Student: The target is an Rrf2 family transcriptional regulator from a Lentisphaerota bacterium.

Target sequence: MKISTKGRYGLRVLLDVALHEDDGVVSLRDISRRQAISQKYLWQVVTPLKAAGLLRAVRGTQGGYALARAPADISLHDIVKILEGADSIVDCVGSPDACERSVDCVARGAWLQIEEQLDSALKAVTLKSLVEKQRDFESRCSPTYMI

Starting minibinder: SIDESEDRSIQIGNAMEDAAIRKYAGDPKRQAAALALITEQMSRVFDFFDRLRKIENGLSPDAPQ

The two are predicted to dock like this:
Amino acid sequence: MKISTKGRYGLRVLLDVALHEDDGVVSLRDISRRQAISQKYLWQVVTPLKAAGLLRAVRGTQGGYALARAPADISLHDIVKILEGADSIVDCVGSPDACERSVDCVARGAWLQIEEQLDSALKAVTLKSLVEKQRDFESRCSPTYMI
Amino acid sequence: SIDESEDRSIQIGNAMEDAAIRKYAGDPKRQAAALALITEQMSRVFDFFDRLRKIENGLSPDAPQ
């Protein structure tokens, strides 16, 4: 499995919107400032999230974003698949003719099982659980440390 | 301000993308192509406003970002 810069930034964008959308408009400029990601790069991340129905643009002079699905319905697996594509984690797992020797078949079988475990783990992590973790962390941190 | 003009440009870009998403909802290939063109245009828009900020701050408009 490979999580690129785009995948990591996609998670950070969705988390930022989820944490701040109840406090008003979440603009691209605000996300850029809080996450230290250029607006130019954020656009490349936001566009596929909008097309996949995870984000929506909010009308207004400043332009803003909101979640288009409930945080409980957005998994880390969804985010990775949208931003990284649906490719197998292990290159040989998607090749049906890779098992010509008994050792290679056993190794491929082990990699298939590992991939299934990684996929299951990604599906179990929701945006909601990450929002709750972030809010718990912030409630334990002094605001003075965050200034 | 430069920031306000950029924010209005972002709003327009999002409206263009929303229209492309609706227009090509049944055609993922054409949808992806339309969104890629809008993204390319928006990249140039962001570069333009970054250059204007350099001019406003007394820097050369040709200087790297």
């Amino acid at each position: 499995m490979k999580i690129s810069t785009k995948g990591r930034y996609g998670l950070r964008v969705l988390l930022d919107v989820a944490l701040h959308e109840d406090d008003g408009v979440v603009s691209l400029r605000d996300i850029s400032r809080r996450q230290a990601i250029s607006q130019k790069y954020l656009w490349q991340v936001v566009t596929p999230l909008k097309a996949a129905g995870l984000l929506r643009a909010v009308r207004g002079t400043q332009g803003g974003y909101a979640l288009a699905r409930a945080p409980a319905d957005i998994s880390l697996h969804d985010i990775v698949k949208i931003l990284e594509g649906a490719d197998s984690i292990v290159d040989c797992v998607g090749s049906p003719d890779a098992c010509e020797r008994s050792v290679d078949c056993v190794a491929r079988g082990a990699w298939l099982q590992i991939e299934e475990q990684l996929d299951s783990a990604l599906k179990a992590v929701t945006l909601k659980s990450l929002v709750e973790k972030q809010r718990d962390f912030e409630s334990r941190c002094s605001p003075t440390y965050m200034i | 301000s430069i920031d306000e003009s950029e924010d209005r440009s972002i709003q327009i870009g999002n409206a263009m993308e929303d229209a492309a998403i609706r227009k090509y909802a049944g055609d993922p290939k054409r949808q992806a192509a339309a969104l890629a063109l809008i993204t390319e245009q928006m990249s140039r828009v962001f570069d333009f406003f970054d250059r204007l900020r350099k001019i406003e701050n007394g820097l050369s408009p040709d200087a790297p970002q």

Tutor: None of these binders has been made or tested; all structures and outcomes are predictions.

Student: The binder's E17, on helix 1, rests against and hydrogen-bonds to the target's W43 and T47, and forms a salt bridge with its K50. Does E17->D strengthen predicted binding?

Tutor: No, predicted binding gets weaker. The mutant cannot be placed reliably on the target, so its contacts offer no explanation. The starting design remains the incumbent.

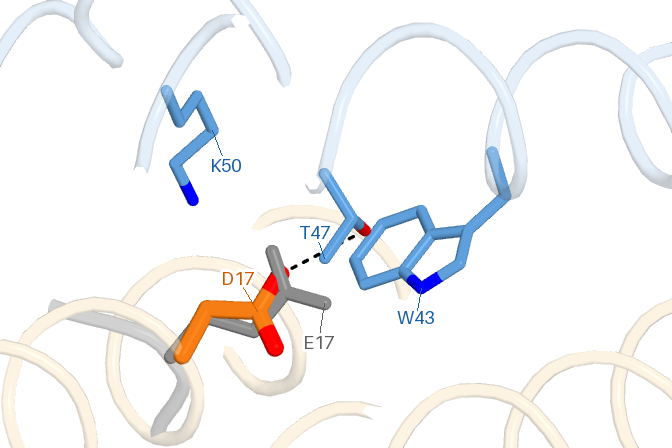
E17->D beside target W43, T47 and K50, with the old side chain gray, the new one orange and target residues blue. Throughout, dashed lines are the polar contacts of just the one model drawn; the text goes by what most predictions agree on, which may be fewer bonds.

Student: Binder D7, on helix 1, forms a salt bridge with target R29. True or false: D7->N strengthens predicted binding.

Tutor: False; modelled binding gets weaker. The mutant's placement is uncertain, but a neutral amide presumably gives up the charge attraction to R29.

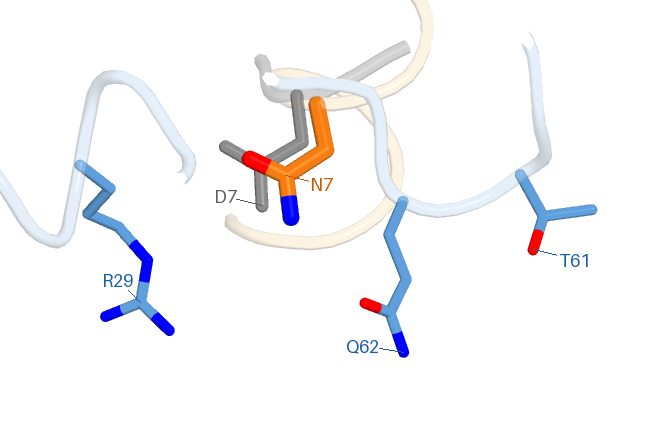
D7->N with target R29, T61 and Q62.

Student: Binder Q31, on helix 2, just grazes target A51. What would you expect from Q31->L?

Tutor: Expect weaker binding, likely. No dependable bound arrangement emerges, and that marginal contact does not explain the loss.

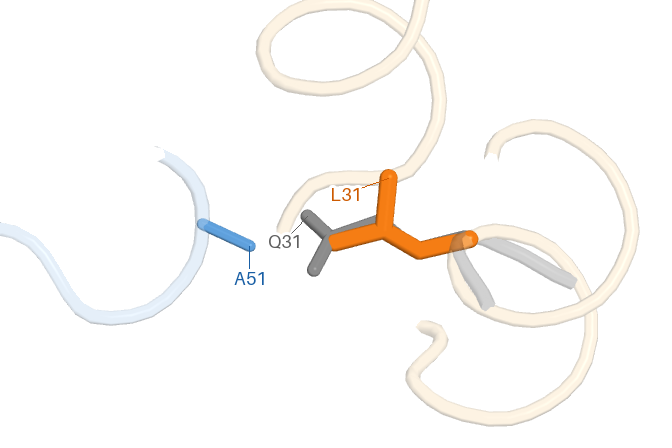
Q31->L near target A51.

Student: Binder M42, on helix 2, lies against target W43. Is M42->Q likely to harm binding?

Tutor: No, it is predicted to be highly beneficial, and this mutant becomes the incumbent. Q42 still lies against W43, while binder F46 loses contact with target L28. A polar amide may suit this spot better, though the contacts do not explain so large a gain.

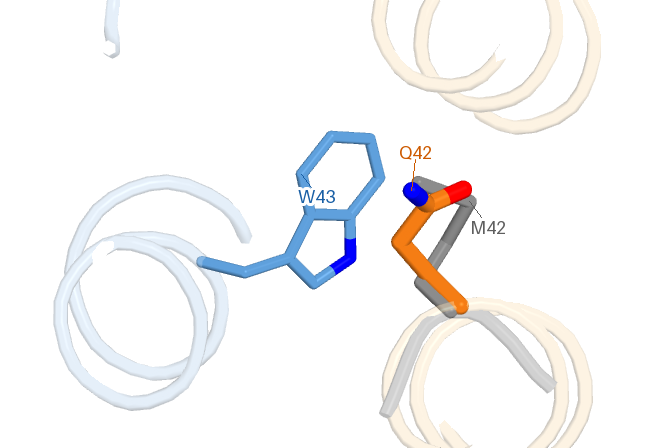
M42->Q beside target W43.

Student: Binder D18, on helix 1, makes a salt bridge to target K50. Is D18->S worth synthesizing for tighter binding?

Tutor: No, it is predicted to bind far worse, with no well-defined placement. Serine is short and uncharged, so losing the lysine pairing is the likely cost.

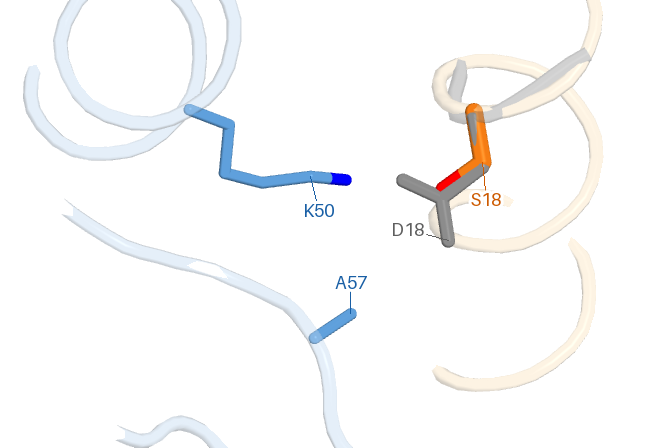
D18->S with target K50 and A57.

Student: Binder T39, on helix 2, presses against target W43. Would you expect T39->G to loosen the hold?

Tutor: Yes, the predicted hold loosens greatly. G39 hardly reaches W43. Removing the side chain probably leaves the ring less supported, and glycine may also destabilize the helix.

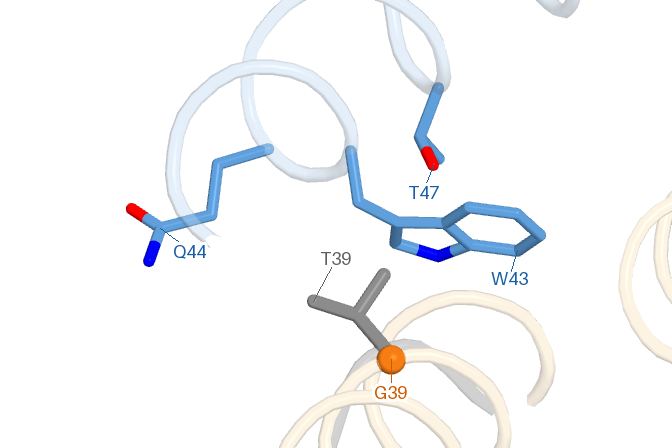
T39->G with target W43, Q44 and T47.

Student: In the incumbent carrying Q42, E17 still engages target W43, T47 and K50. Does E17->D strengthen predicted binding here?

Tutor: No, computed binding gets weaker. D17 keeps the T47 hydrogen bond and K50 salt bridge, but both it and binder I10 lose contact with W43. The shorter side chain may hold its charge in a less suitable place.

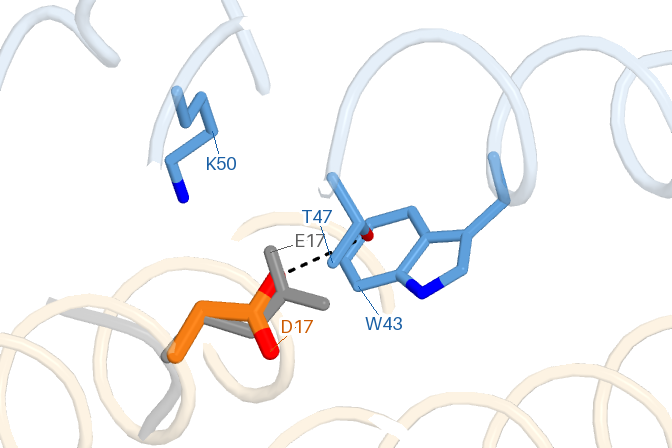
E17->D in the Q42 binder, with target W43, T47 and K50.

Student: Binder D3, on helix 1, meets target R29 through packing, a salt bridge and a backbone hydrogen bond. True or false: D3->Y strengthens predicted binding.

Tutor: False; predicted binding weakens. Y3 keeps only the packing, and binder E6 also loses its salt bridge to R29. Binder S43 gains contact with target K40, and binder R53 no longer crowds R29 with a like charge, but the lost pairings apparently matter more.

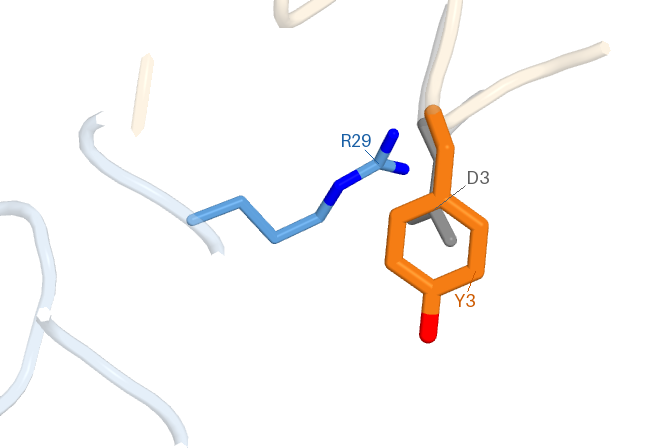
D3->Y beside target R29.

Student: Binder D47, on helix 2, forms a salt bridge with target K40. What would you expect from D47->Q?

Tutor: Expect much weaker binding, likely. The binder sits differently, and Q47 has no consistent partner. The charge pair may help position helix 2.

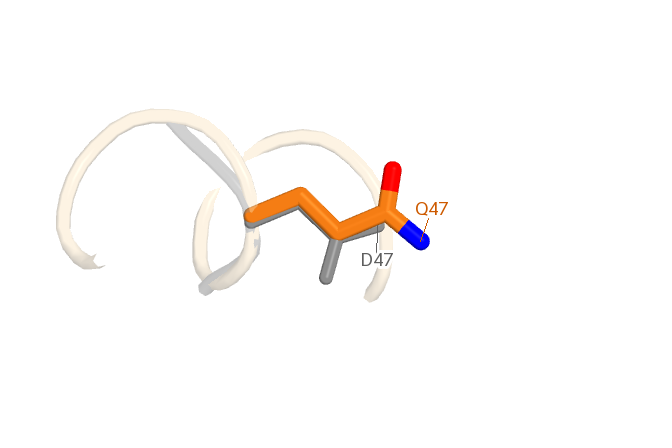
D47->Q, with the old binder overlaid on the new pose and no target residue near enough to draw.

Student: Binder F46, on helix 2, nestles against target Q39, K40 and W43. Is F46->A likely to be harmful?

Tutor: Yes, it is predicted to be very harmful. A46 maintains none of those contacts, and the binder shifts. A methyl group probably cannot fill the space the ring occupies.

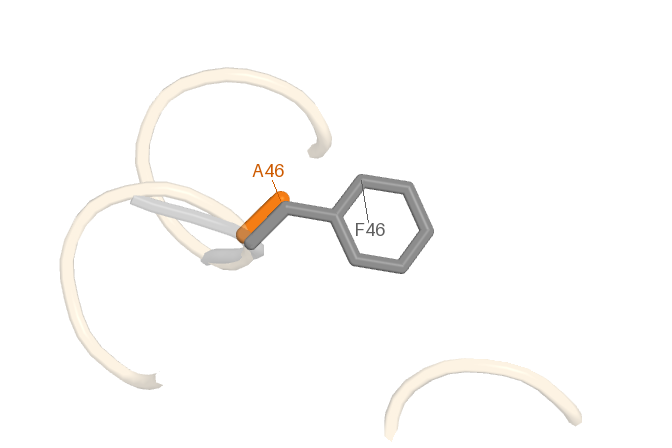
F46->A, with the old binder overlaid on the new pose and no target residue near enough to draw.

Student: Binder A15, on helix 1, has no persistent contact with the target. Is A15->E worth synthesizing for tighter binding?

Tutor: Yes, likely worth it: predicted binding improves, and the incumbent now carries M42->Q + A15->E. E15 has no regular partner either, but binder Q11 now leans on target T61. The benefit may be indirect, perhaps through a small adjustment of the helix.

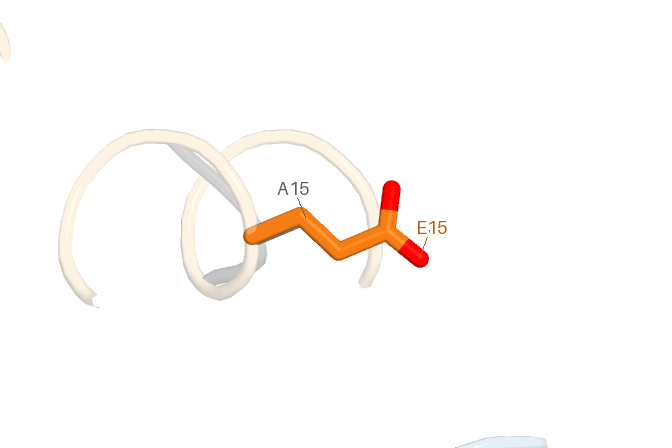
A15->E, with no target residue close enough to show.

Student: Binder F46 still rests against target Q39, K40 and W43. Would you expect F46->P to loosen the hold?

Tutor: Yes, the modelled hold loosens sharply, and the bound position is unclear. Like alanine, proline removes the aromatic surface, and it probably distorts helix 2 as well.

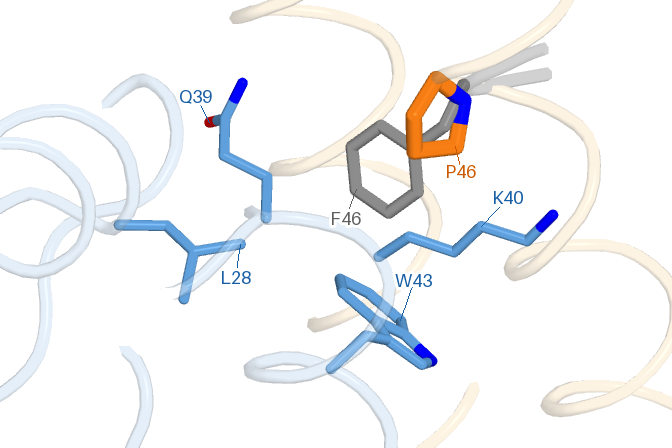
F46->P overlaid on the earlier design's pose, with target L28, Q39, K40 and W43.

Student: Binder L35, on helix 2, sits against target T47. Does L35->N strengthen predicted binding?

Tutor: No, predicted binding gets much weaker, with no trustworthy placement. Asparagine is smaller and polar, and probably cannot replace leucine's nonpolar packing.

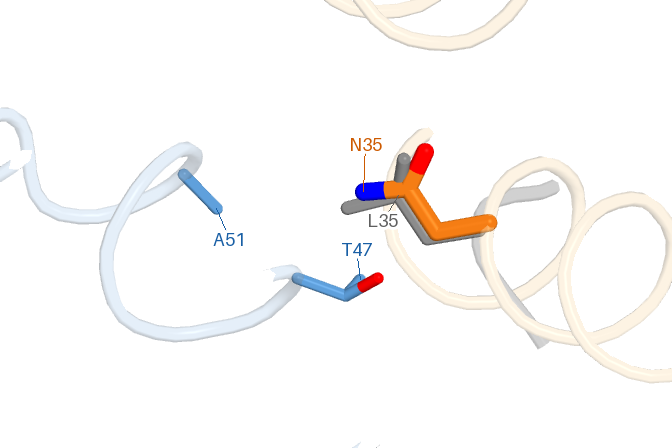
L35->N with target T47 and A51.

Student: Binder D47 pairs with target K40 in the incumbent. True or false: D47->R strengthens predicted binding.

Tutor: False; computed binding gets far weaker. The arrangement is unresolved, but arginine would put a positive charge beside lysine. Together with the glutamine mutant, this suggests the negative charge matters.

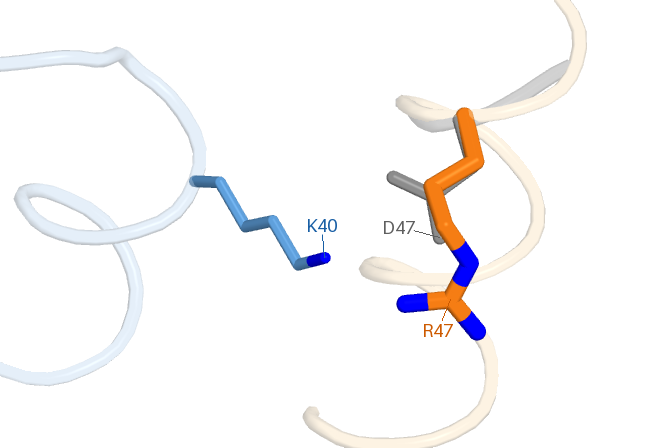
D47->R overlaid on the earlier design's pose, with target K40.

Student: Binder E17 has packing and hydrogen bonds with target W43 and T47, plus the salt bridge to K50. What would you expect from E17->T?

Tutor: Expect stronger binding, probably, and this mutant becomes the incumbent. T17 makes only a hydrogen bond to K50, and binder I10 loses contact with W43. The aspartate mutant loses those W43 contacts too, so that loss alone cannot explain its decline. A small neutral side chain may fit better than a short acid, but E15 is also present now, and the contacts leave the gain unexplained.

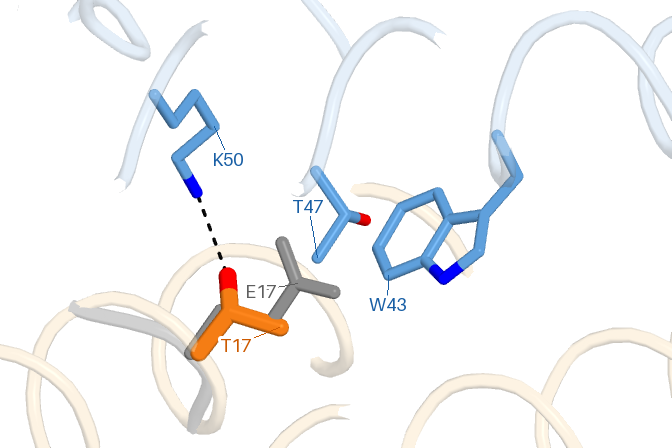
E17->T with target W43, T47 and K50.

Student: Binder Q42 lies against target W43. Is Q42->M likely to be harmful?

Tutor: Yes, the predicted harm is large, and the mutant has no reliable placement. Q42 stays. Glutamine beats methionine in two backgrounds, though the reason remains unclear.

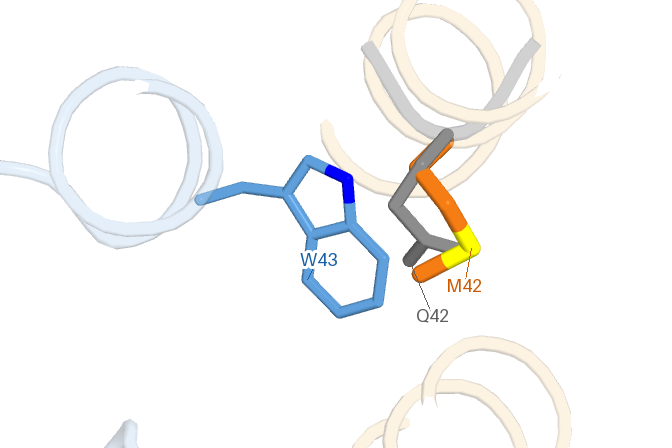
Q42->M beside target W43.

Student: Which design comes out best overall?

Tutor: The incumbent with M42->Q + A15->E + E17->T. It is predicted to bind far better than the start, with a confidently modelled interface.

Final sequence: SIDESEDRSIQIGNEMTDAAIRKYAGDPKRQAAALALITEQQSRVFDFFDRLRKIENGLSPDAPQ

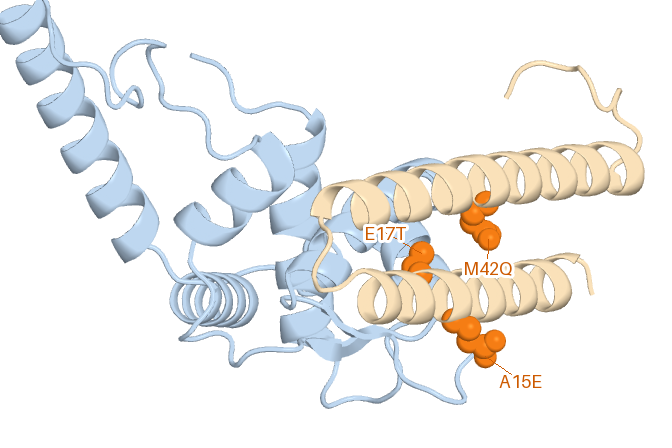
The final complex, with the target pale blue, the binder pale orange and the substituted side chains E15, T17 and Q42 as orange spheres.

Student: What does this target want from a binder?

Tutor: The predictions favor acidic side chains facing its positive charges: binder D3 and D7 at target R29, D18 at target K50, and D47 at target K40. They also favor close packing around target W43 and T47, from the binder's aromatic F46, compact T39 and nonpolar L35. Binder position 42 prefers glutamine to methionine, position 17 does well with threonine, and position 15 benefits from glutamate, apparently indirectly.

Binder E6, I10, Q11, N14 and I21 also line the modelled interface, with N14 hydrogen-bonding to target K50 and Y65, but no mutant tests them.

The predictions argue against neutralizing the acids at 3, 7, 18 and 47, reversing the charge at 47, shrinking the packing residues, or putting glycine or proline in their place. They also disfavor aspartate at 17 and leucine at 31.